Mutating a minibinder against Oenococcus oeni RuvA

The surface covered by the binder lay near the C-terminus of RuvA, a subunit of the Holliday junction branch migration complex of Oenococcus oeni. It consisted of two helical stretches and a short loop, which together presented a patch of alanines and aliphatic side chains bordered by acidic residues. The binder was a helical miniprotein of 84 residues.

Target sequence: MYDFLTGIIKTIAAGYVGIDVNGIGFRVFTPNPYEYNQNDQTTIFTEQIVRDNQISLYGFKTVKERNLFQKLLNVSGIGPKSALAIIAGGDRDGLIAAVENGKPKYLTKFPGIGNKTAQQIVLDLKGKLGDFSKNIAPMKNLLENSAELDDALAALVALGFSSKEVNKINPKLASLGELTTDAYIQKGLKLLTK

Starting binder sequence: SMYGEIGRRRRENAPNMDAFLAERRRRSGGRIPPSSFRRARVANARFLSVVDAAMADPGGSRPREWEREMRRALSVLVSALAAL

Structure prediction before any mutation:
């Protein structure tokens, strides 16, 4: 029903903002309500969800975030609360990279997302996020390092390379996939000594 | 050579190894045996000794042998660090 609301933020609460549109206060569930400032005029792009006896309004700072929310809702096992939690994690690029590279385990970090739901997200959305993927940083930059990679980076510093040099090769090492700590150290030494 | 550069950096930043070993000992909470830390220290000393010997033998007729020895010593050091 509503495509967007332009008004003044009057309420900031856990999970929602209240936007005053010419005297009408809308409660809008949003991923990061504390990123809004009280009394600012802003535009929120909305998605209306109608369920038994309830109409709820979900809102996003950009059309791209709303489009991602809509795509997540099409996945079996994903409700609005779970989709909102995924977007609230602030790692849109990591989510998209995990889907496009078939890495459902990354998605299990989100609240309410188990192994089956994570696999379903990848299955239903792989190949359908192309509009988002052209600006994605390499997956290695967006995901947490494995314990093995973190240990390898620390060992490279122990071997005498600066933290700055080691951090520069982190994305290259992460791109090699899951390796042992030993293998990451050996690859890192080759990169650092050219 | 690659091994010479690693040796130089290892010596120039000697406190980095000590800091790493101390942090791993603290993180482990005793789960890593003390002998594993000793192996890492011995492997580090061995690697540096081999690098020094290779660099002190410029008239050496066996540069491939020194490279192999440095590679093996470095491999032992890397394995010891990876175990921590």
């Amino acid at each position: 029903m509503y495509d967007f609301l332009t008004g003044i933020i009057k309420t900031i609460a856990a999970g929602y903002v209240g936007i005053d549109v010419n005297g009408i206060g809308f409660r809008v569930f949003t991923p990061n309500p504390y990123e809004y400032n009280q009394n600012d005029q802003t535009t929120i792009f909305t998605e209306q969800i109608v369920r038994d006896n309830q109409i709820s309004l979900y809102g996003f700072k950009t059309v791209k975030e709303r489009n991602l929310f809509q795509k997540l809702l099409n996945v079996s096992g994903i409700g609005p609360k779970s989709a909102l939690a995924i977007i609230a994690g602030g790692d849109r690029d990591g989510l998209i990279a995990a889907v496009e590279n078939g890495k459902p385990k990354y998605l299990t970090k989100f609240p309410g997302i188990g192994n089956k739901t994570a696999q379903q997200i990848v299955l239903d959305l792989k190949g359908k996020l192309g509009d988002f993927s052209k600006n994605i940083a390499p997956m290695k930059n967006l995901l947490e390092n494995s314990a093995e990679l973190d240990d390898a980076l620390a060992a490279l510093v122990a071997l005498g390379f600066s933290s700055k040099e080691v951090n520069k090769i982190n994305p290259k090492l992460a791109s090699l996939g899951e390796l042992t700590t030993d293998a990451y150290i050996q690859k890192g030494l080759k990169l650092l000594t050219k | 050579s690659m091994y010479g550069e690693i040796g130089r950096r290892r010596r120039e930043n000697a406190p980095n190894m000590d800091a790493f070993l101390a942090e791993r000992r603290r993180r482990s909470g005793g789960r890593i045996p003390p002998s594993s830390f000793r192996r890492a220290r011995v492997a580090n000393a061995r690697f540096l000794s081999v690098v020094d010997a290779a660099m002190a033998d410029p008239g050496g007729s066996r540069p491939r042998e020194w490279e192999r020895e440095m590679r093996r010593a470095l491999s032992v050091l890397v394995s010891a660090l990876a175990a921590l």

At the start, binder helix 1 ran past the target's L159, the G160 and F161 loop, L189 and T193. Helix 2 covered the target helix from D151 to A158, and helix 4 reached from target A155 and L159 to the stretch between T181 and L189. All structures and mutational effects described here were computed predictions, not measurements. Each step was made on, and compared with, the best design up to that point, called the working design.

Step 1. L74Y and L77H were made together, and the design ranked far worse. Both leucines sat on helix 4, where L74 had rested against the target's L189 and L77 against its L159. With tyrosine and histidine in their places, the binder could not be positioned reliably. Rigid, more polar rings probably suited these aliphatic contacts poorly, although the effect of either mutation alone was unknown. Neither was kept.

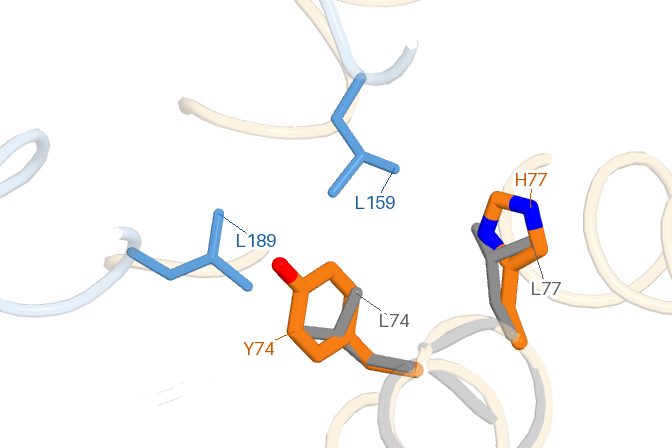
L74Y and L77H are shown near target L159 and L189, with the variant laid onto the earlier pose, old side chains in gray, new ones in orange and target residues in blue. Throughout, dashed lines are the polar contacts of just the one model drawn; some don't hold up in repeat predictions, and the text doesn't count them.

Step 2. E5H, on helix 1, decreased predicted affinity. The glutamate had only grazed the target's T193, whereas the histidine settled against it. Closer contact therefore brought no benefit, and the contacts did not explain the decline. The working design retained E5.

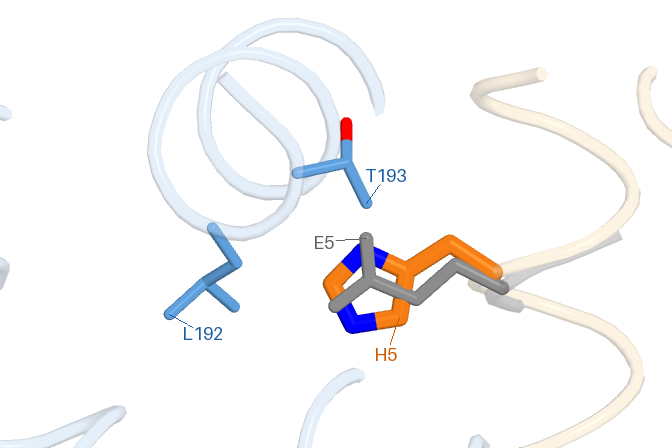
E5H is shown with target L192 and T193.

Step 3. With V78L, the design ranked far worse. This helix 4 valine had nestled against the target's D182 and I185, and the leucine variant had no dependable placement. Leucine is also hydrophobic, but it is longer and branches farther from the backbone, so the result suggested a site with little spare room. Valine stayed.

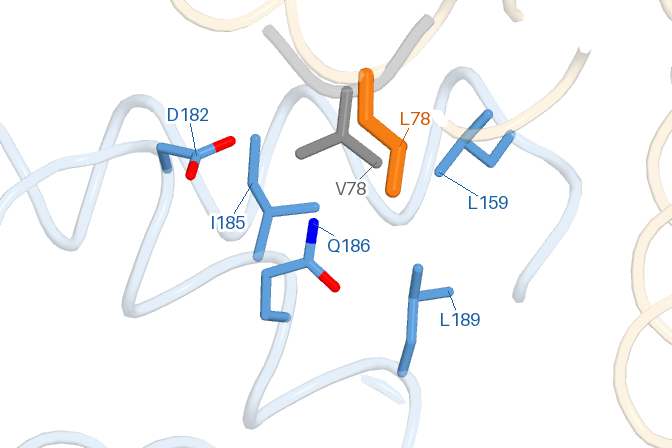
V78L is shown among target L159, D182, I185, Q186 and L189.

Step 4. R9A caused a large decrease in predicted affinity. From helix 1, the arginine had lain across the target's G160 and F161 and formed a salt bridge with its E165. Alanine still touched both loop residues, and binder E5 gained contact with target T193, but the salt bridge was gone. The charged tip of the arginine thus appeared to supply much of its value, and the mutation was dropped.

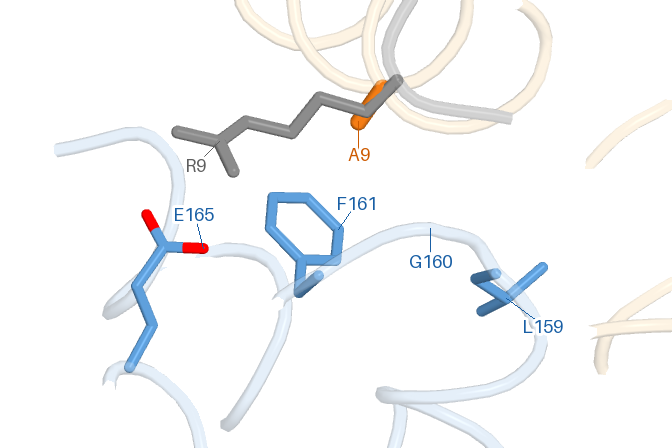
R9A is shown with target L159, G160, F161 and E165.

Step 5. V78K ranked far worse than the working design. Where valine had fitted against target D182 and I185, lysine left the binder's position uncertain. A lysine might in principle pair with the aspartate, but it also brings a long, charged chain next to the isoleucine. As with leucine, excess length was a plausible cause, and valine again stayed.

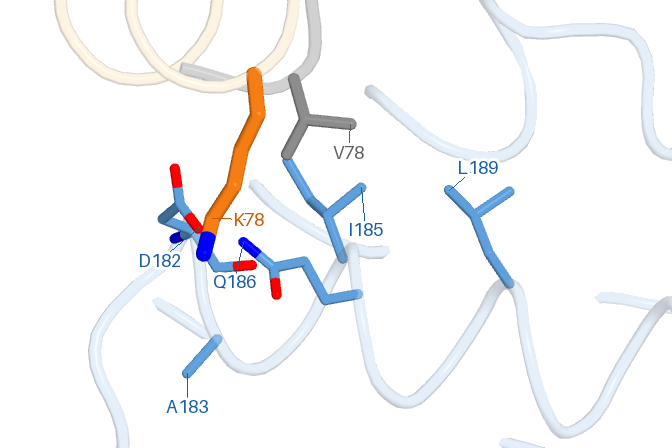
V78K is shown with target D182, A183, I185, Q186 and L189, with the variant laid onto the earlier pose.

Step 6. Predicted affinity decreased sharply with N16D. The asparagine, on helix 2, had touched the target's V157 and A158 and made a hydrogen bond to the V157 backbone. No trustworthy arrangement emerged for the aspartate variant. Aspartate has nearly the same shape but lacks the amide hydrogen bond donor, and its charge would probably be unwelcome beside a backbone carbonyl. It was discarded.

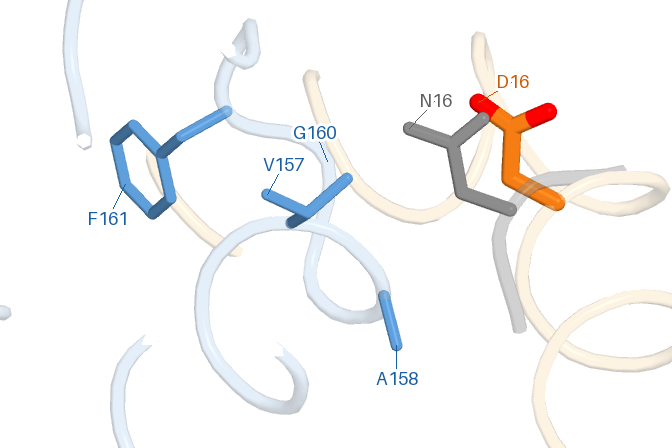
N16D is shown with target V157, A158, G160 and F161.

Step 7. N16K left the ranking about the same. In place of the asparagine's contacts with target V157 and A158, the lysine lay against target Y34 and E35 and hydrogen bonded to N37 and the Y34 backbone. Binder A19, A22 and M2 also gained contacts, with target Y34, A14 and K190 respectively. These new interactions, mostly with the target's N-terminal region, may have offset those lost. With no clear gain, N16 was retained.

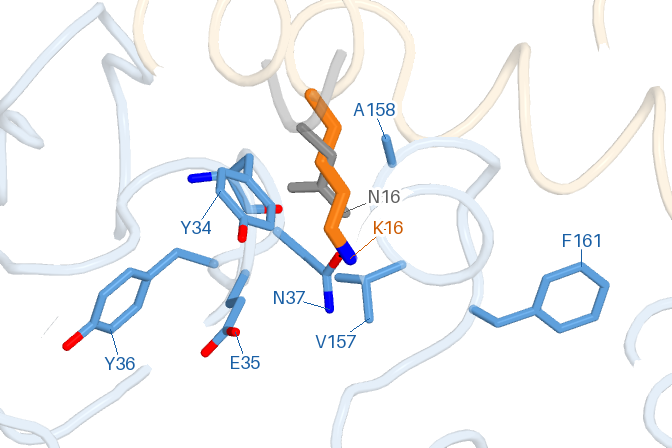
N16K is shown with target Y34, E35, Y36, N37, V157, A158 and F161, with the old binder laid onto the new pose.

Step 8. The charge reversal R27E ranked worse. The helix 2 arginine had formed a salt bridge with the target's D151, while the glutamate made no lasting contact. Trading attraction for likely repulsion offered a simple explanation. Binder R24 also paired with that aspartate, which may have cushioned the loss. The mutation was not kept.

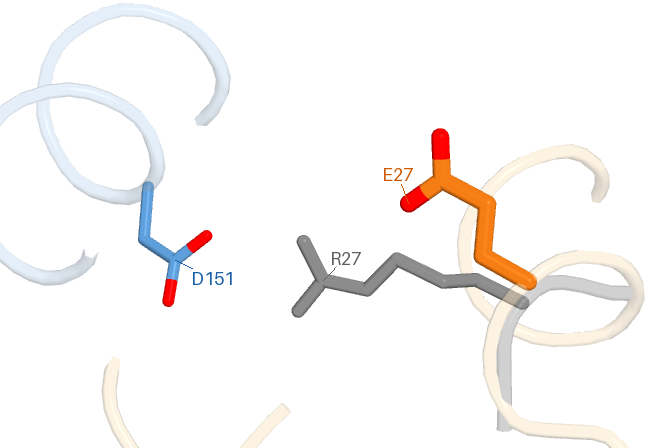
R27E is shown with target D151.

Step 9. R10W greatly decreased predicted affinity. On helix 1, R10 had leaned on the target's L159, and the two residues had shared a hydrogen bond between their backbones. The tryptophan variant could not be placed with confidence. Its broad, rigid ring may have been too bulky for a space that a flexible arginine could occupy. The working design was unchanged.

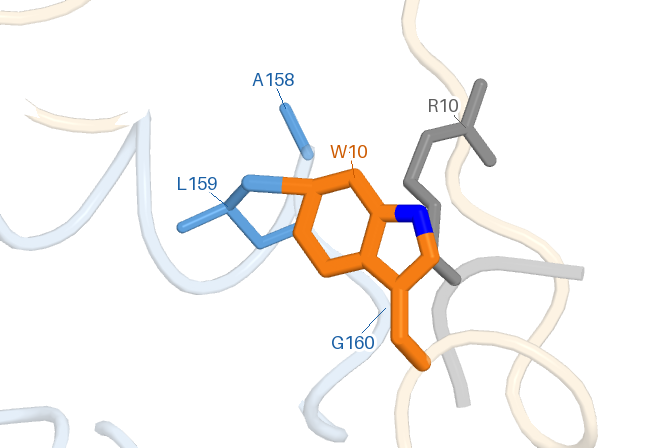
R10W is shown with target A158, L159 and G160.

Step 10. P63E ranked better. Neither the proline nor the glutamate at this helix 4 position made a persistent contact with the target, so the contacts did not account for the gain. Proline restricts the backbone and lacks an amide hydrogen, and replacing it may have favored the helix that carried binder L74, L77 and V78. P63E entered the working design.

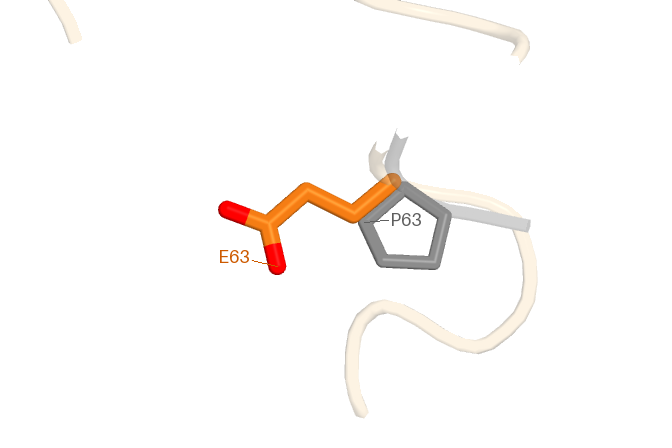
P63E is shown, with no target residue close enough to be drawn.

Step 11. N44E and R71E together increased predicted affinity. Position 44 on helix 3 and position 71 on helix 4 had no stable contact with the target before or after. Elsewhere, binder E5 took over from I6 in touching target T193, and binder L81 lost contact with target A155. An indirect effect on the binder's fold or overall charge was possible, but neither mutation could be credited alone. Both were carried forward.

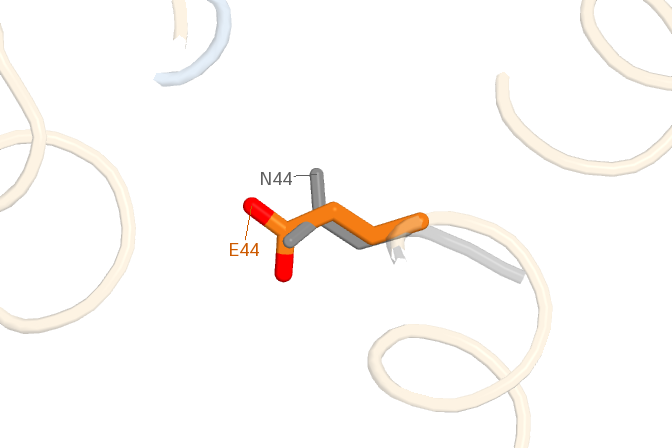
N44E is shown, with no target residue near enough to appear.

Step 12. After V76D, predicted affinity was essentially unchanged. Although it neighbored interface residues on helix 4, position 76 did not engage the target as either valine or aspartate. This probably explained why a charge was tolerated here when lysine at position 78 had not been. The mutation was left out.

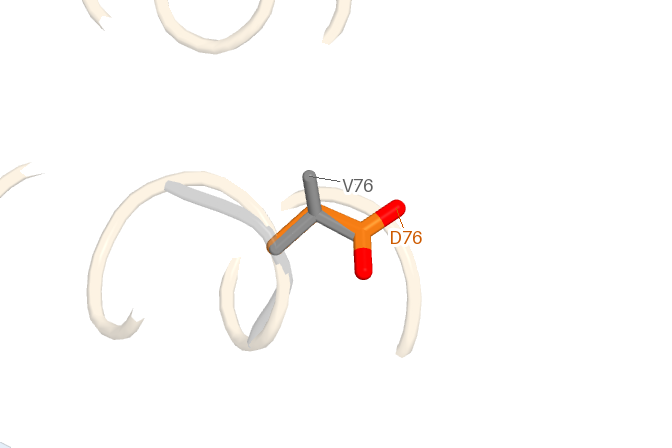
V76D is shown with the old binder laid onto the new pose and no target residue within drawing range.

Step 13. The pair M2W and L81V ranked far worse. On helix 1, M2 had touched target K190 and T193, and tryptophan added L189. On helix 4, L81 had met target L159, whereas valine met A155 instead. The backbone hydrogen bond between binder R10 and target L159 disappeared, and binder I6 replaced E5 against target T193. A looser hold on L159 was one possible cause and the bulk of tryptophan another. The two could not be separated, and both mutations were dropped.

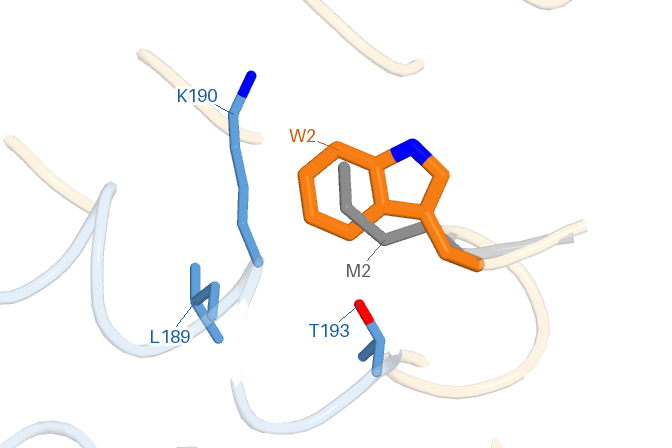
M2W is shown with target L189, K190 and T193, with the old binder laid onto the new pose.

Step 14. Predicted affinity increased with R10L. Leucine preserved the arginine's contact with target L159, though not the backbone hydrogen bond, and binder I6 regained contact with target T193. That hydrogen bond was evidently dispensable in this setting. Taken with R10W, the result suggested that the target's leucine was better matched by a modest aliphatic partner than by a charged chain or a large ring. R10L joined the working design.

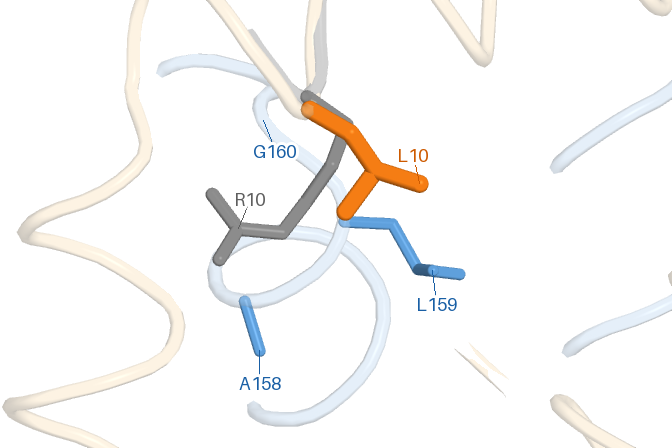
R10L is shown with target A158, L159 and G160.

Step 15. Combining E5Q with L81Y produced a steep decrease in predicted affinity. Glutamine touched target T193 as glutamate had. Tyrosine kept the leucine's contact with target L159 and spread onto A155 and A158, while binder M17 lost its contact with A158. The ring may have crowded helix 2, but the loss of the E5 charge, shared with E5H, could also have contributed. Neither mutation was retained.

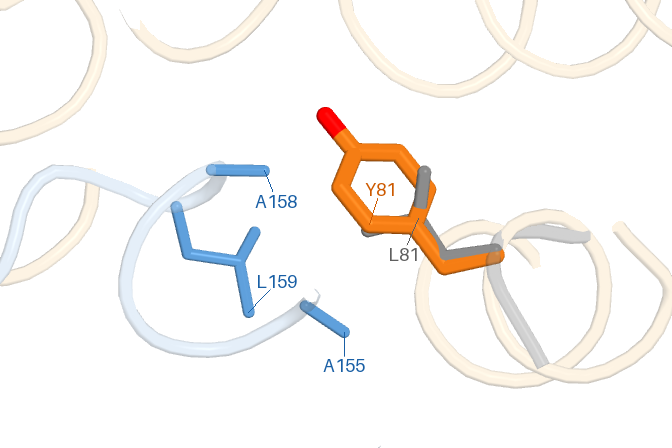
L81Y is shown with target A155, A158 and L159.

Step 16. W66R ranked about level with the working design. This helix 4 position had no sustained contact with the target as tryptophan or as arginine, which was consistent with so large a chemical change having so little effect. W66 remained.

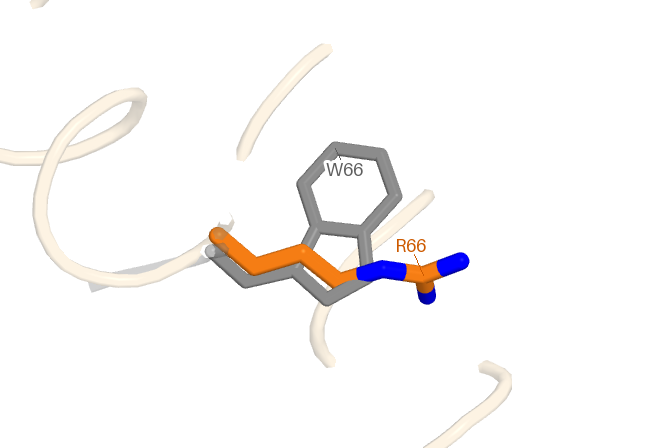
W66R is shown, with no target residue close enough to be included.

Step 17. F20I ranked far worse. From helix 2, the phenylalanine had covered the target's A154, A155 and A158. Isoleucine kept A154 and A158 but exchanged A155 for V157. Binder L81 picked up target A155, and binder R24 lost its salt bridge with target D151. The small alanines probably formed a shallow platform that a flat ring covered better than a branched chain could. Phenylalanine was kept.

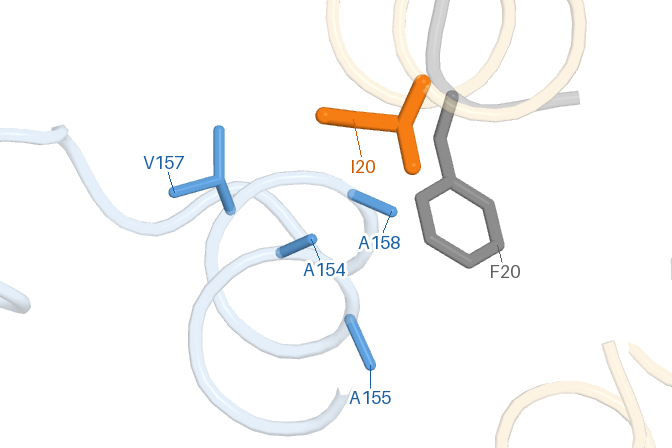
F20I is shown with target A154, A155, V157 and A158.

The best design overall was the one reached in step 14, carrying R10L, N44E, P63E and R71E. It ranked far better than the starting design, and its interface was predicted with confidence.

Final binder sequence: SMYGEIGRRLRENAPNMDAFLAERRRRSGGRIPPSSFRRARVAEARFLSVVDAAMADPGGSREREWEREMERALSVLVSALAAL

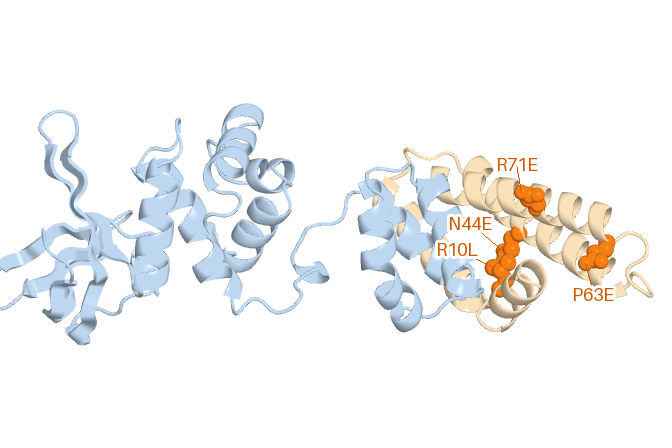
The whole final complex is shown with the target in pale blue, the binder in pale orange and the side chains that differ from the start as orange spheres.

Against this target, the predictions favored a hydrophobic center built from closely sized side chains: phenylalanine at binder position 20 over the target's alanines, leucine at 10 against its L159, and valine at 78 against its D182, I185 and Q186. They also supported keeping binder M2, L74, L77 and L81, although these were changed only in pairs. Around that center, they favored arginine at 9 for target E165 and at 27 for target D151, which also paired with the untested binder R24. Position 16 accepted asparagine or lysine, both hydrogen bond donors, and position 5 did better with glutamate than with histidine. Outside the interface, glutamate was favored at 63, and jointly at 44 and 71, for reasons the contacts did not reveal. The changes to avoid, according to the predictions, were longer side chains at 78, new bulky rings around target L159 and L189, acidic residues at 16 or 27, and removal of the arginine at 9 or the ring at 20.